Scientist: The target is the putative sulfurtransferase DsrE from Pseudoalteromonas: MANIIISYHASVTAHDSLQHLLRFTKSALALGHTVSGVFLYQDAVFHASNHFSLPSDELQVTDIWQSLADLGIKLTLCVTAAEKRGLDITSCEPFEVAGLAEFAMDASKADKWVQIK

The starting binder is an antibody Fv: VH: QVQLVQSGAEVKKPGASVKVSCKASGYIFTKHKMNWMRQAPGQGLEWMGWITKIVEVATYADKFQGRVTFTLDTSISTAYMELSRLRSDDTAVYYCARMTAKYGRLWIDYWGQGTLVTVSS VL: DVVMTQSPLSLPVTLGQPASISCRSSQSLVDFNGSTYLHWYLQKPGQSPQLLIYLVSNRASGVPDRFSGSGSGTDFTLKISRVEAEDVGVYYCMQNLQEPYTFGQGTKLEIK

Here is the predicted structure of the unmutated complex.
């Protein structure tokens, strides 16, 4: 069974991409694979901001990320991408900060690296 | 105040099926994986698999694949384990146990009281 | 499958004395994110297992500080600094890095 790591690039409003991540995760787990992490890169780092507000009739992306963390999927964000965008990373639960080089090392050890844009 | 309360002991004949229930309280049932383990008399612990509502997945250890089914009833916060085509070596105490997470790291933190299933002819 | 091997399997101890239980895994329990998926459980007589230590060295809520865990990679140790009567039971190490999740054989701690 494969160990899968994901880099996620889609913005907070790209709901189709987040639904794709959920469907992919469900299928991988059902087949006996592991999804060990999701790494937020580029504009996706804004998913770690707890300061945006969405109407109650839209997809609640923060709840989805918390659900993925509750499955045992490690959530990280690119520290450099966050800094370049002015994102406050002093409190970004459930996410942890990571470097791009650190992610690349982890991806090289995984059986599969999947990019979701 | 997390609590897992299992159904009572059962005696079954070989070839029958058993369904053990595990009622959860004190936490948000749908946010945690539920594991099932068993322990044959005088022996160690054996993991059977887990189920989650989070992405609606159940996973079974290869040894039990095709004989065991896990289900959830979220309206009453209850997990079920059904084991079919019972054999005498399925005699064991069956446990449900909650999986918890912190920053994507998982461990089992609370166990049910156990359900003795005896399979004898 | 990851094989978990405990020693000793039987551990008679005098009240107030220290106790130490070893657990060895057949392969590393470290994931590529650096976390080590080794946990300790106590099954007191007639009870279900209860969590003592998670992720090698973290005590579960309500577990006395006389319990400590240590180790790395494939070699792990549970220590009790001063054994009390309530510590009697079977101790299990457990890994959940790889499915199937596996337990050690158990170490039965008894007061002599």
């Amino acid at each position: 069974m494969a160990n899968i790591i994901i880099s996620y690039h889609a913005s907070v409003t790209a709901h189709d991409s987040l639904q794709h991540l959920l469907r992919f995760t469900k299928s991988a787990l059902a087949l006996g694979h592991t999804v060990s992490g999701v790494f937020l890169y580029q504009d996706a780092v804004f998913h770690a901001s707890n300061h945006f507000s969405l109407p109650s009739d839209e997809l609640q992306v923060t709840d989805i990320w918390q659900s993925l963390a509750d499955l045992g999927i490690k959530l990280t964000l690119c520290v450099t991408a966050a800094e370049k965008r002015g994102l406050d990373i002093t409190s970004c639960e459930p996410f942890e900060v990571a470097g791009l080089a650190e992610f690349a090392m982890d991806a090289s050890k995984a059986d599969k690296w999947v990019q979701i844009k | 105040q997390v609590q897992l309360v299992q159904s009572g002991a059962e005696v079954k004949k070989p070839g029958a099926s058993v369904k053990v229930s595990c009622k959860a309280s004190g936490y948000i049932f749908t946010k945690h994986k539920m594991n099932w383990m068993r322990q044959a008399p005088g022996q160690g612990l054996e993991w059977m698999g887990w189920i989650t509502k989070i992405v609606e997945v159940a996973t079974y250890a290869d040894k039990f694949q095709g004989r065991v089914t896990f289900t959830l009833d979220t309206s009453i916060s209850t997990a079920y384990m059904e084991l079919s085509r019972l054999r005498s070596d399925d005699t064991a105490v069956y446990y449900c146990a909650r999986m918890t997470a912190k920053y994507g790291r998982l461990w089992i933190d609370y166990w049910g009281q156990g359900t003795l299933v005896t399979v004898s002819s | 499958d990851v094989v978990m091997t405990q020693s000793p399997l039987s551990l008679p101890v005098t009240l107030g004395q220290p106790a130490s239980i070893s657990c060895r895994s057949s392969q590393s329990l470290v994931d590529f994110n650096g976390s080590t998926y080794l946990h300790w459980y106590l099954q007191k007589p007639g009870q279900s297992p209860q969590l003592l230590i998670y992720l090698v060295s973290n005590r579960a809520s309500g577990v006395p500080d006389r319990f400590s865990g240590s180790g790395s990679g494939t070699d792990f140790t549970l220590k009790i600094s001063r054994v009390e009567a309530e510590d009697v039971g079977v101790y299990y190490c457990m890994q959940n890095l790889q499915e199937p999740y596996t337990f050690g054989q158990g170490t039965k701690l008894e007061i002599k």

Where do they meet?

Colleague: The heavy chain, HC, covers the target's helical residues Lys26, Leu29, Ala30, Ser67, Asp70 and Leu71, and reaches Glu93 and Glu96. The light chain, LC, lies against strand residue Lys74 and its surroundings. Binder residues carry HC or LC, numbered sequentially along each chain; all others are the target's. The structures and binding outcomes are computed, with no experiment behind them.

Scientist: In the first trial, is LC S35D predicted to hold the target more firmly than our initial reference, the starting design?

Colleague: Yes, more firmly. LC Ser35, in CDR-L1, has no lasting contact, whereas aspartate forms a salt bridge with the positively charged Lys74. That lysine also gains a salt bridge from LC Asp31 and a hydrogen bond from LC Tyr37. This becomes the reference.

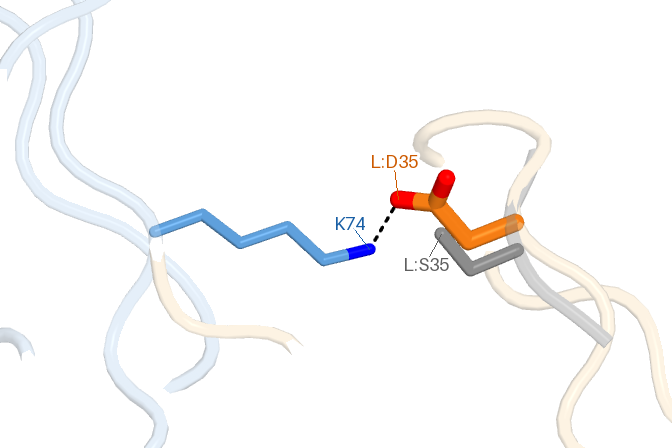
LC S35D beside Lys74, with the old side chain gray, the new one orange and target residues blue. In every panel, a dashed line is a polar contact in that particular model; the text counts only contacts that most of the models share.

Scientist: Should HC G104W bind worse than that reference?

Colleague: Yes, it is predicted to. The CDR-H3 glycine only grazes the target, while tryptophan rests against Gly72, Ile73, Lys74 and Glu96. However, HC Ile54 loses Asp70 and HC Arg105 loses Lys74, so the bulk may displace its neighbors.

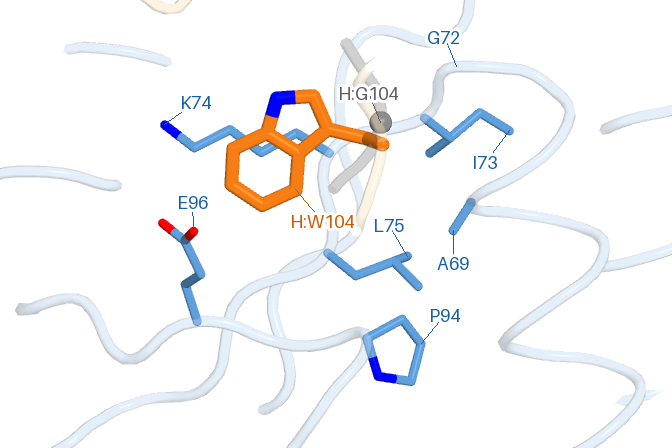
HC G104W with Gly72, Ile73, Lys74 and Glu96.

Scientist: Does LC D31S weaken the interaction?

Colleague: Yes, the modeled interaction weakens. Serine cannot keep the aspartate's salt bridge to Lys74, and LC Asp35 and LC Tyr37 lose their bonds to it too. New hydrogen bonds from LC Asn33 apparently fail to compensate.

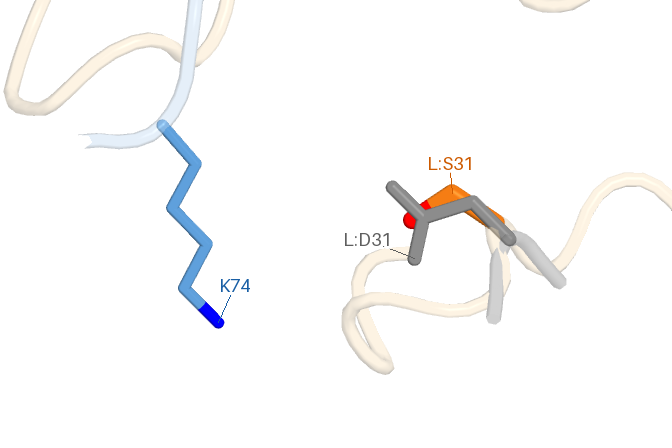
LC D31S beside Lys74.

Scientist: What is the predicted consequence of HC V55D?

Colleague: Decline, a steep one. HC Val55, in CDR-H2, nestles against Lys26 and Leu71. The aspartate variant cannot be placed reliably, but burying a charge beside leucine is probably costly.

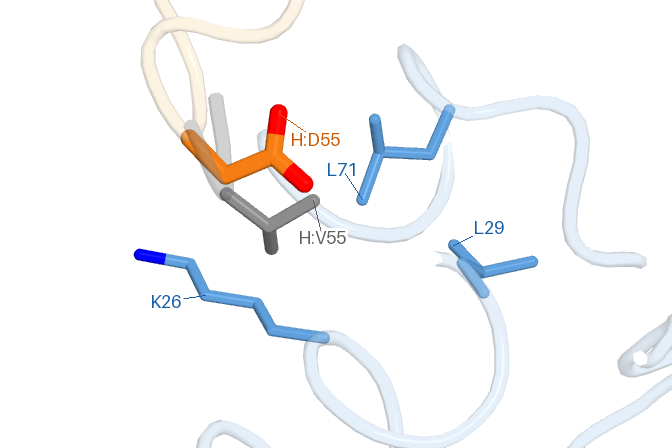
HC V55D with Lys26, Leu29 and Leu71.

Scientist: Does HC V55Q weaken or strengthen binding?

Colleague: It greatly weakens predicted binding. Again no dependable arrangement emerges. Glutamine is neutral, which suggests that losing valine's compact, nonpolar shape matters even without a charge.

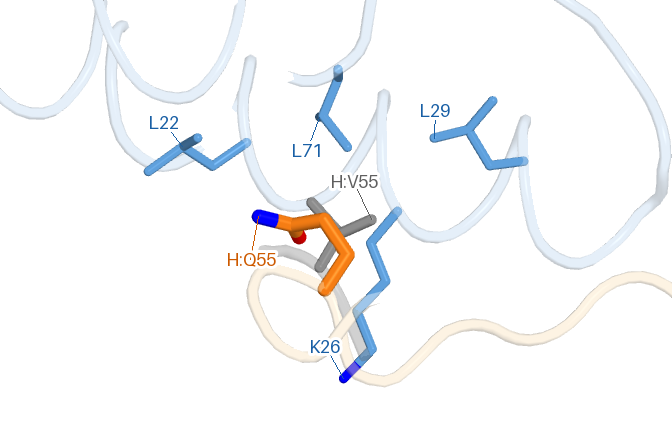
HC V55Q laid onto the earlier design's pose, with Leu22, Lys26, Leu29 and Leu71.

Scientist: I'm curious whether HC Y103T + HC G104A leaves the target bound more firmly.

Colleague: No, far less firmly, by prediction. HC Tyr103 spreads across Glu93, Pro94 and Glu96 in the reference, while the variant's placement is uncertain. Removing the ring or restricting the glycine's backbone could be responsible; this trial cannot separate them.

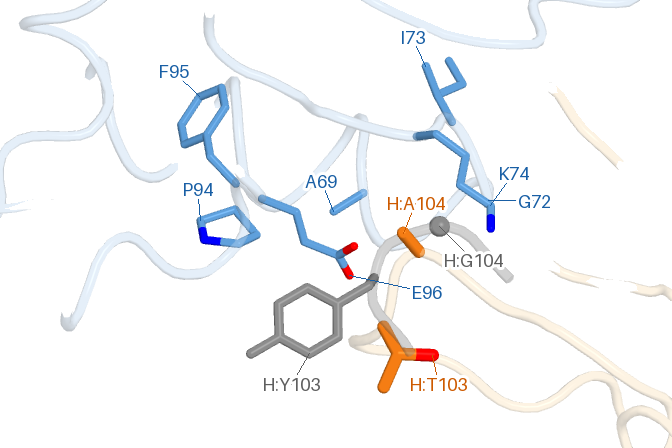
HC Y103T + HC G104A with Gly72, Lys74, Pro94 and Glu96.

Scientist: Should we expect HC E56D + LC N33T to bind worse?

Colleague: No, it is expected to bind better. The shorter HC Asp56 gives up a salt bridge to Lys26, while LC Thr33 keeps asparagine's contact with Lys74 and adds a hydrogen bond. Neither edit can be credited alone, and both enter the reference.

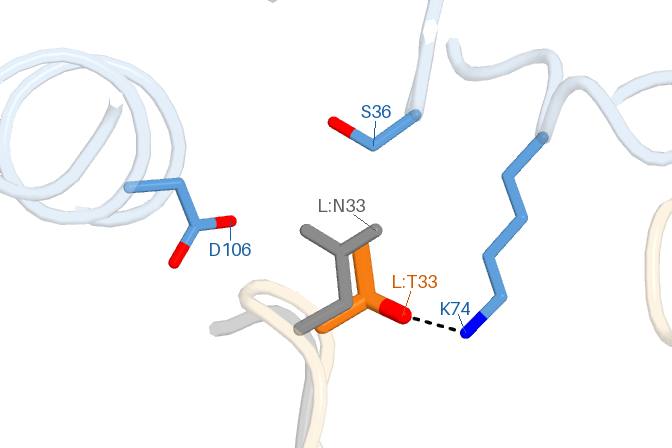
LC N33T with Ser36, Lys74 and Asp106.

Scientist: Does HC V57I weaken the interaction?

Colleague: No, the computed interaction is essentially unaffected. Isoleucine keeps valine's nonpolar contacts with Leu29 and Ala30 but not Lys26, and HC Tyr103 loses its hydrogen bond to Glu93. The reference keeps valine.

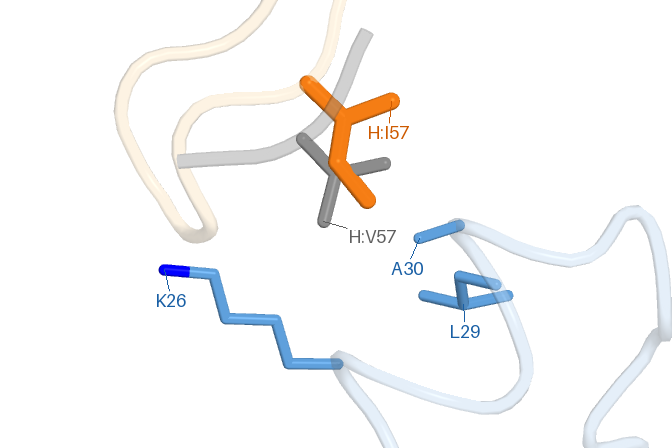
HC V57I with Lys26, Leu29 and Ala30.

Scientist: What verdict describes the predicted effect of HC V55Y?

Colleague: Decline. Tyrosine adds Leu22 and Ser67 to valine's partners, but HC Val57 loses Ala30. As with aspartate and glutamine, a compact hydrophobic residue seems the better fit.

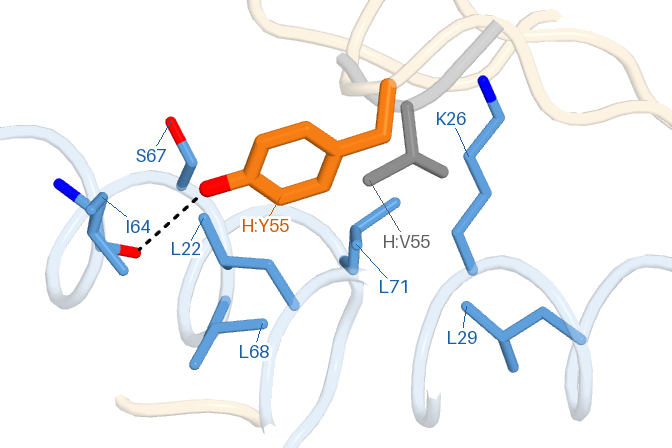
HC V55Y with Leu22, Lys26, Ser67 and Leu71.

Scientist: Does HC R105Y strengthen or weaken binding?

Colleague: It sharply weakens modeled binding. HC Arg105, in CDR-H3, forms a salt bridge with strand residue Glu96, though it sits near the like-charged Lys74. Tyrosine touches both and hydrogen-bonds to Glu96, apparently a poor substitute for the charge pair.

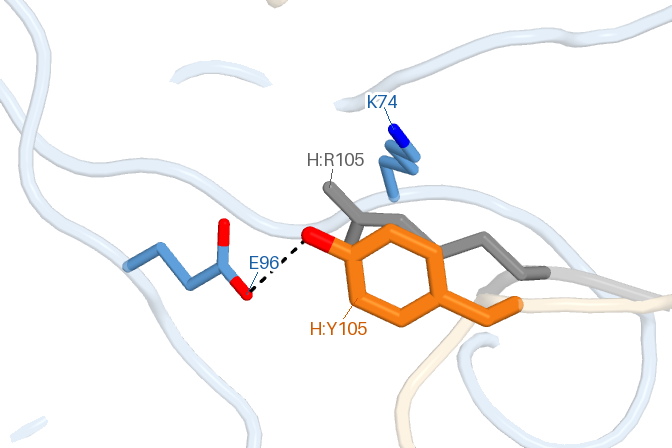
HC R105Y with Lys74 and Glu96.

Scientist: Would HC R105S hold the target more firmly than the reference?

Colleague: No, much less firmly in the prediction. There is no trustworthy pose to inspect, but serine is short and uncharged, again suggesting that the Glu96 salt bridge matters.

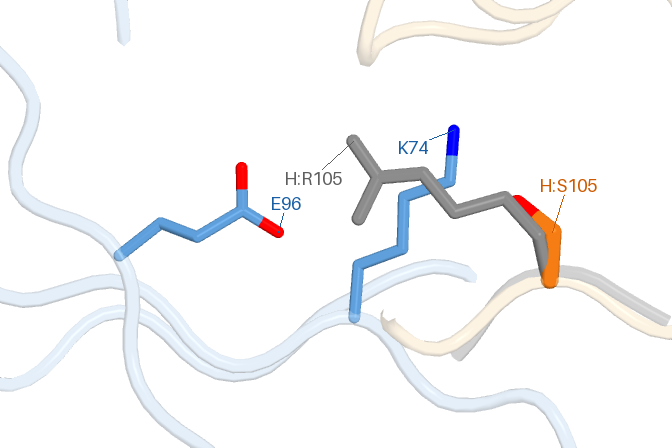
HC R105S laid onto the earlier design's pose, with Lys74 and Glu96.

Scientist: Should the LC D35E variant bind worse?

Colleague: Yes, it is predicted to fall below the reference. Glutamate retains the charge yet loses aspartate's packing and salt bridge with Lys74. Its extra carbon probably misplaces the acidic group.

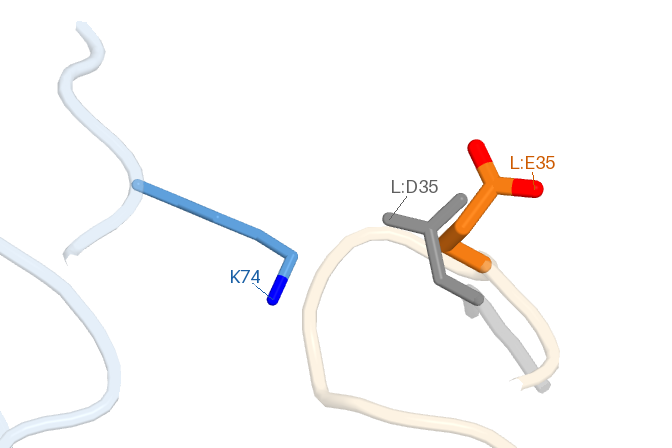
LC D35E beside Lys74.

Scientist: Does HC K31Y loosen the interaction?

Colleague: Yes, the computed interaction loosens. Both lysine and tyrosine at this CDR-H1 position merely brush Asp70, so the contacts leave this unexplained.

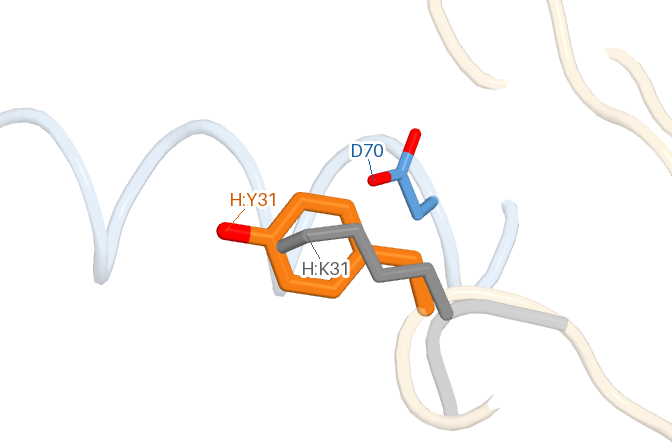
HC K31Y beside Asp70.

Scientist: Can you sum up the prediction for HC T52L?

Colleague: Decline, and a large one. The CDR-H2 threonine hardly reaches Leu71. Leucine presses against it, but HC Lys33 loses its packing there and its hydrogen bond to the Leu71 backbone, while HC Ile54 loses Asp70. The new contact seems to crowd out more useful ones.

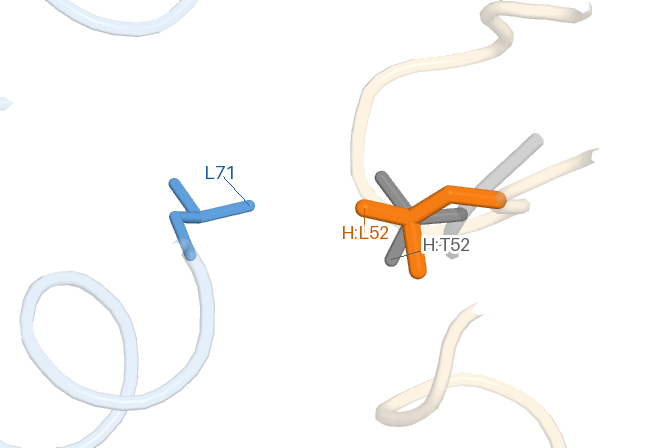
HC T52L beside Leu71.

Scientist: Does HC I54L + LC D35E weaken or strengthen binding?

Colleague: It weakens predicted binding. HC Leu54 keeps isoleucine's partners, Ser67, Asp70 and Leu71, but LC Glu35 lets go of Lys74 and HC Val57 loses Ala30. LC D35E is unfavorable alone and could explain this; the HC edit's own effect is unclear.

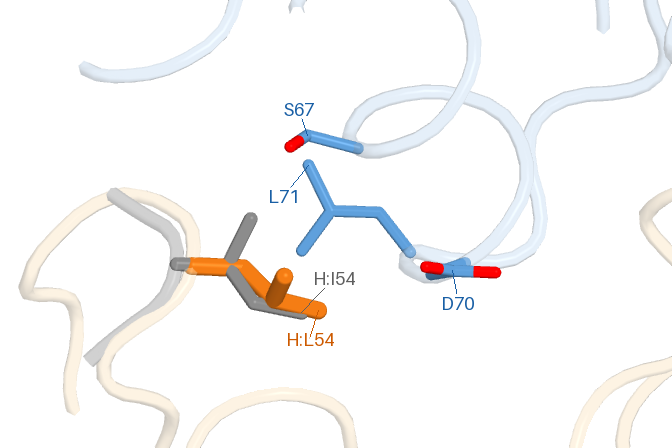
HC I54L with Ser67, Asp70 and Leu71.

Scientist: Does LC F32V leave the target bound more firmly?

Colleague: Yes, more firmly, as modeled. The CDR-L1 phenylalanine touches Asn3, Ser36, Asp106 and Lys109. Valine sits against Lys109 and Ala110, and LC Thr33 now reaches Asp106, so the smaller side chain may let the loop settle better. This becomes the reference.

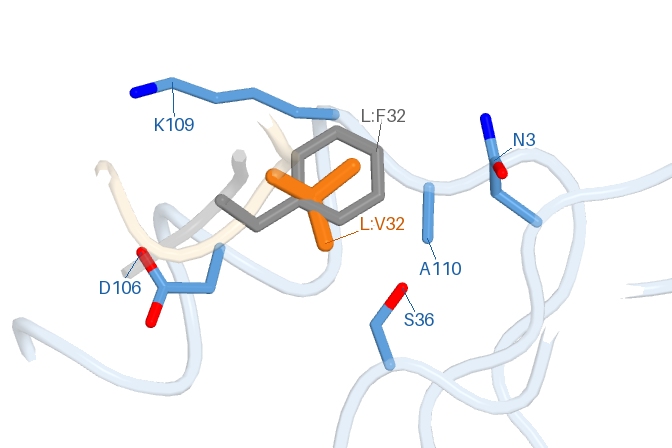
LC F32V with Asn3, Ser36, Asp106, Lys109 and Ala110.

Scientist: Is HC L106Y expected to bind worse?

Colleague: Yes, worse than the reference. The CDR-H3 leucine contacts Leu71 and Gly72, while tyrosine keeps only Gly72. HC Lys31 gains Asp70, but HC Ala101 loses it and HC Lys33 detaches from Leu71. The ring is probably too bulky here.

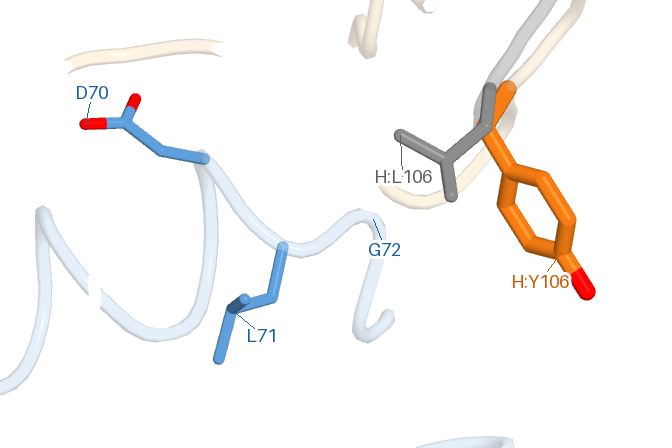
HC L106Y with Asp70, Leu71 and Gly72.

Scientist: Which design ranks highest overall?

Colleague: The one carrying HC E56D + LC F32V + LC N33T + LC S35D. It is predicted to bind far better than the start, with a confidently modeled interface. Its sequence is: VH: QVQLVQSGAEVKKPGASVKVSCKASGYIFTKHKMNWMRQAPGQGLEWMGWITKIVDVATYADKFQGRVTFTLDTSISTAYMELSRLRSDDTAVYYCARMTAKYGRLWIDYWGQGTLVTVSS VL: DVVMTQSPLSLPVTLGQPASISCRSSQSLVDVTGDTYLHWYLQKPGQSPQLLIYLVSNRASGVPDRFSGSGSGTDFTLKISRVEAEDVGVYYCMQNLQEPYTFGQGTKLEIK

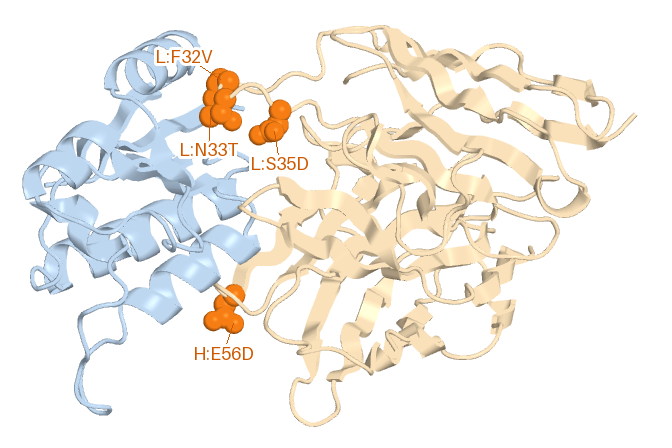
The final complex, with the target pale blue, the binder pale orange and side chains that differ from the start as orange spheres.

Scientist: So what does this target want from a binder?

Colleague: The predictions favor surrounding Lys74 with short acidic and polar side chains, LC Asp31, LC Asp35 and LC Thr33, with the small LC Val32 against Lys109 and Ala110. They also favor a positive partner for Glu96, HC Arg105, with HC Tyr103 lying alongside. On the helices they favor aliphatic packing from HC Ile54, HC Val55, HC Val57 and HC Leu106, leaving HC Lys33 room to reach the Leu71 backbone.

They argue against polar or aromatic replacements for HC Val55, added bulk at HC Thr52, HC Gly104 or HC Leu106, removing the charge of HC Arg105 or LC Asp31, and lengthening LC Asp35. A larger side chain may touch more of this target, but what its neighbors lose has to be weighed too.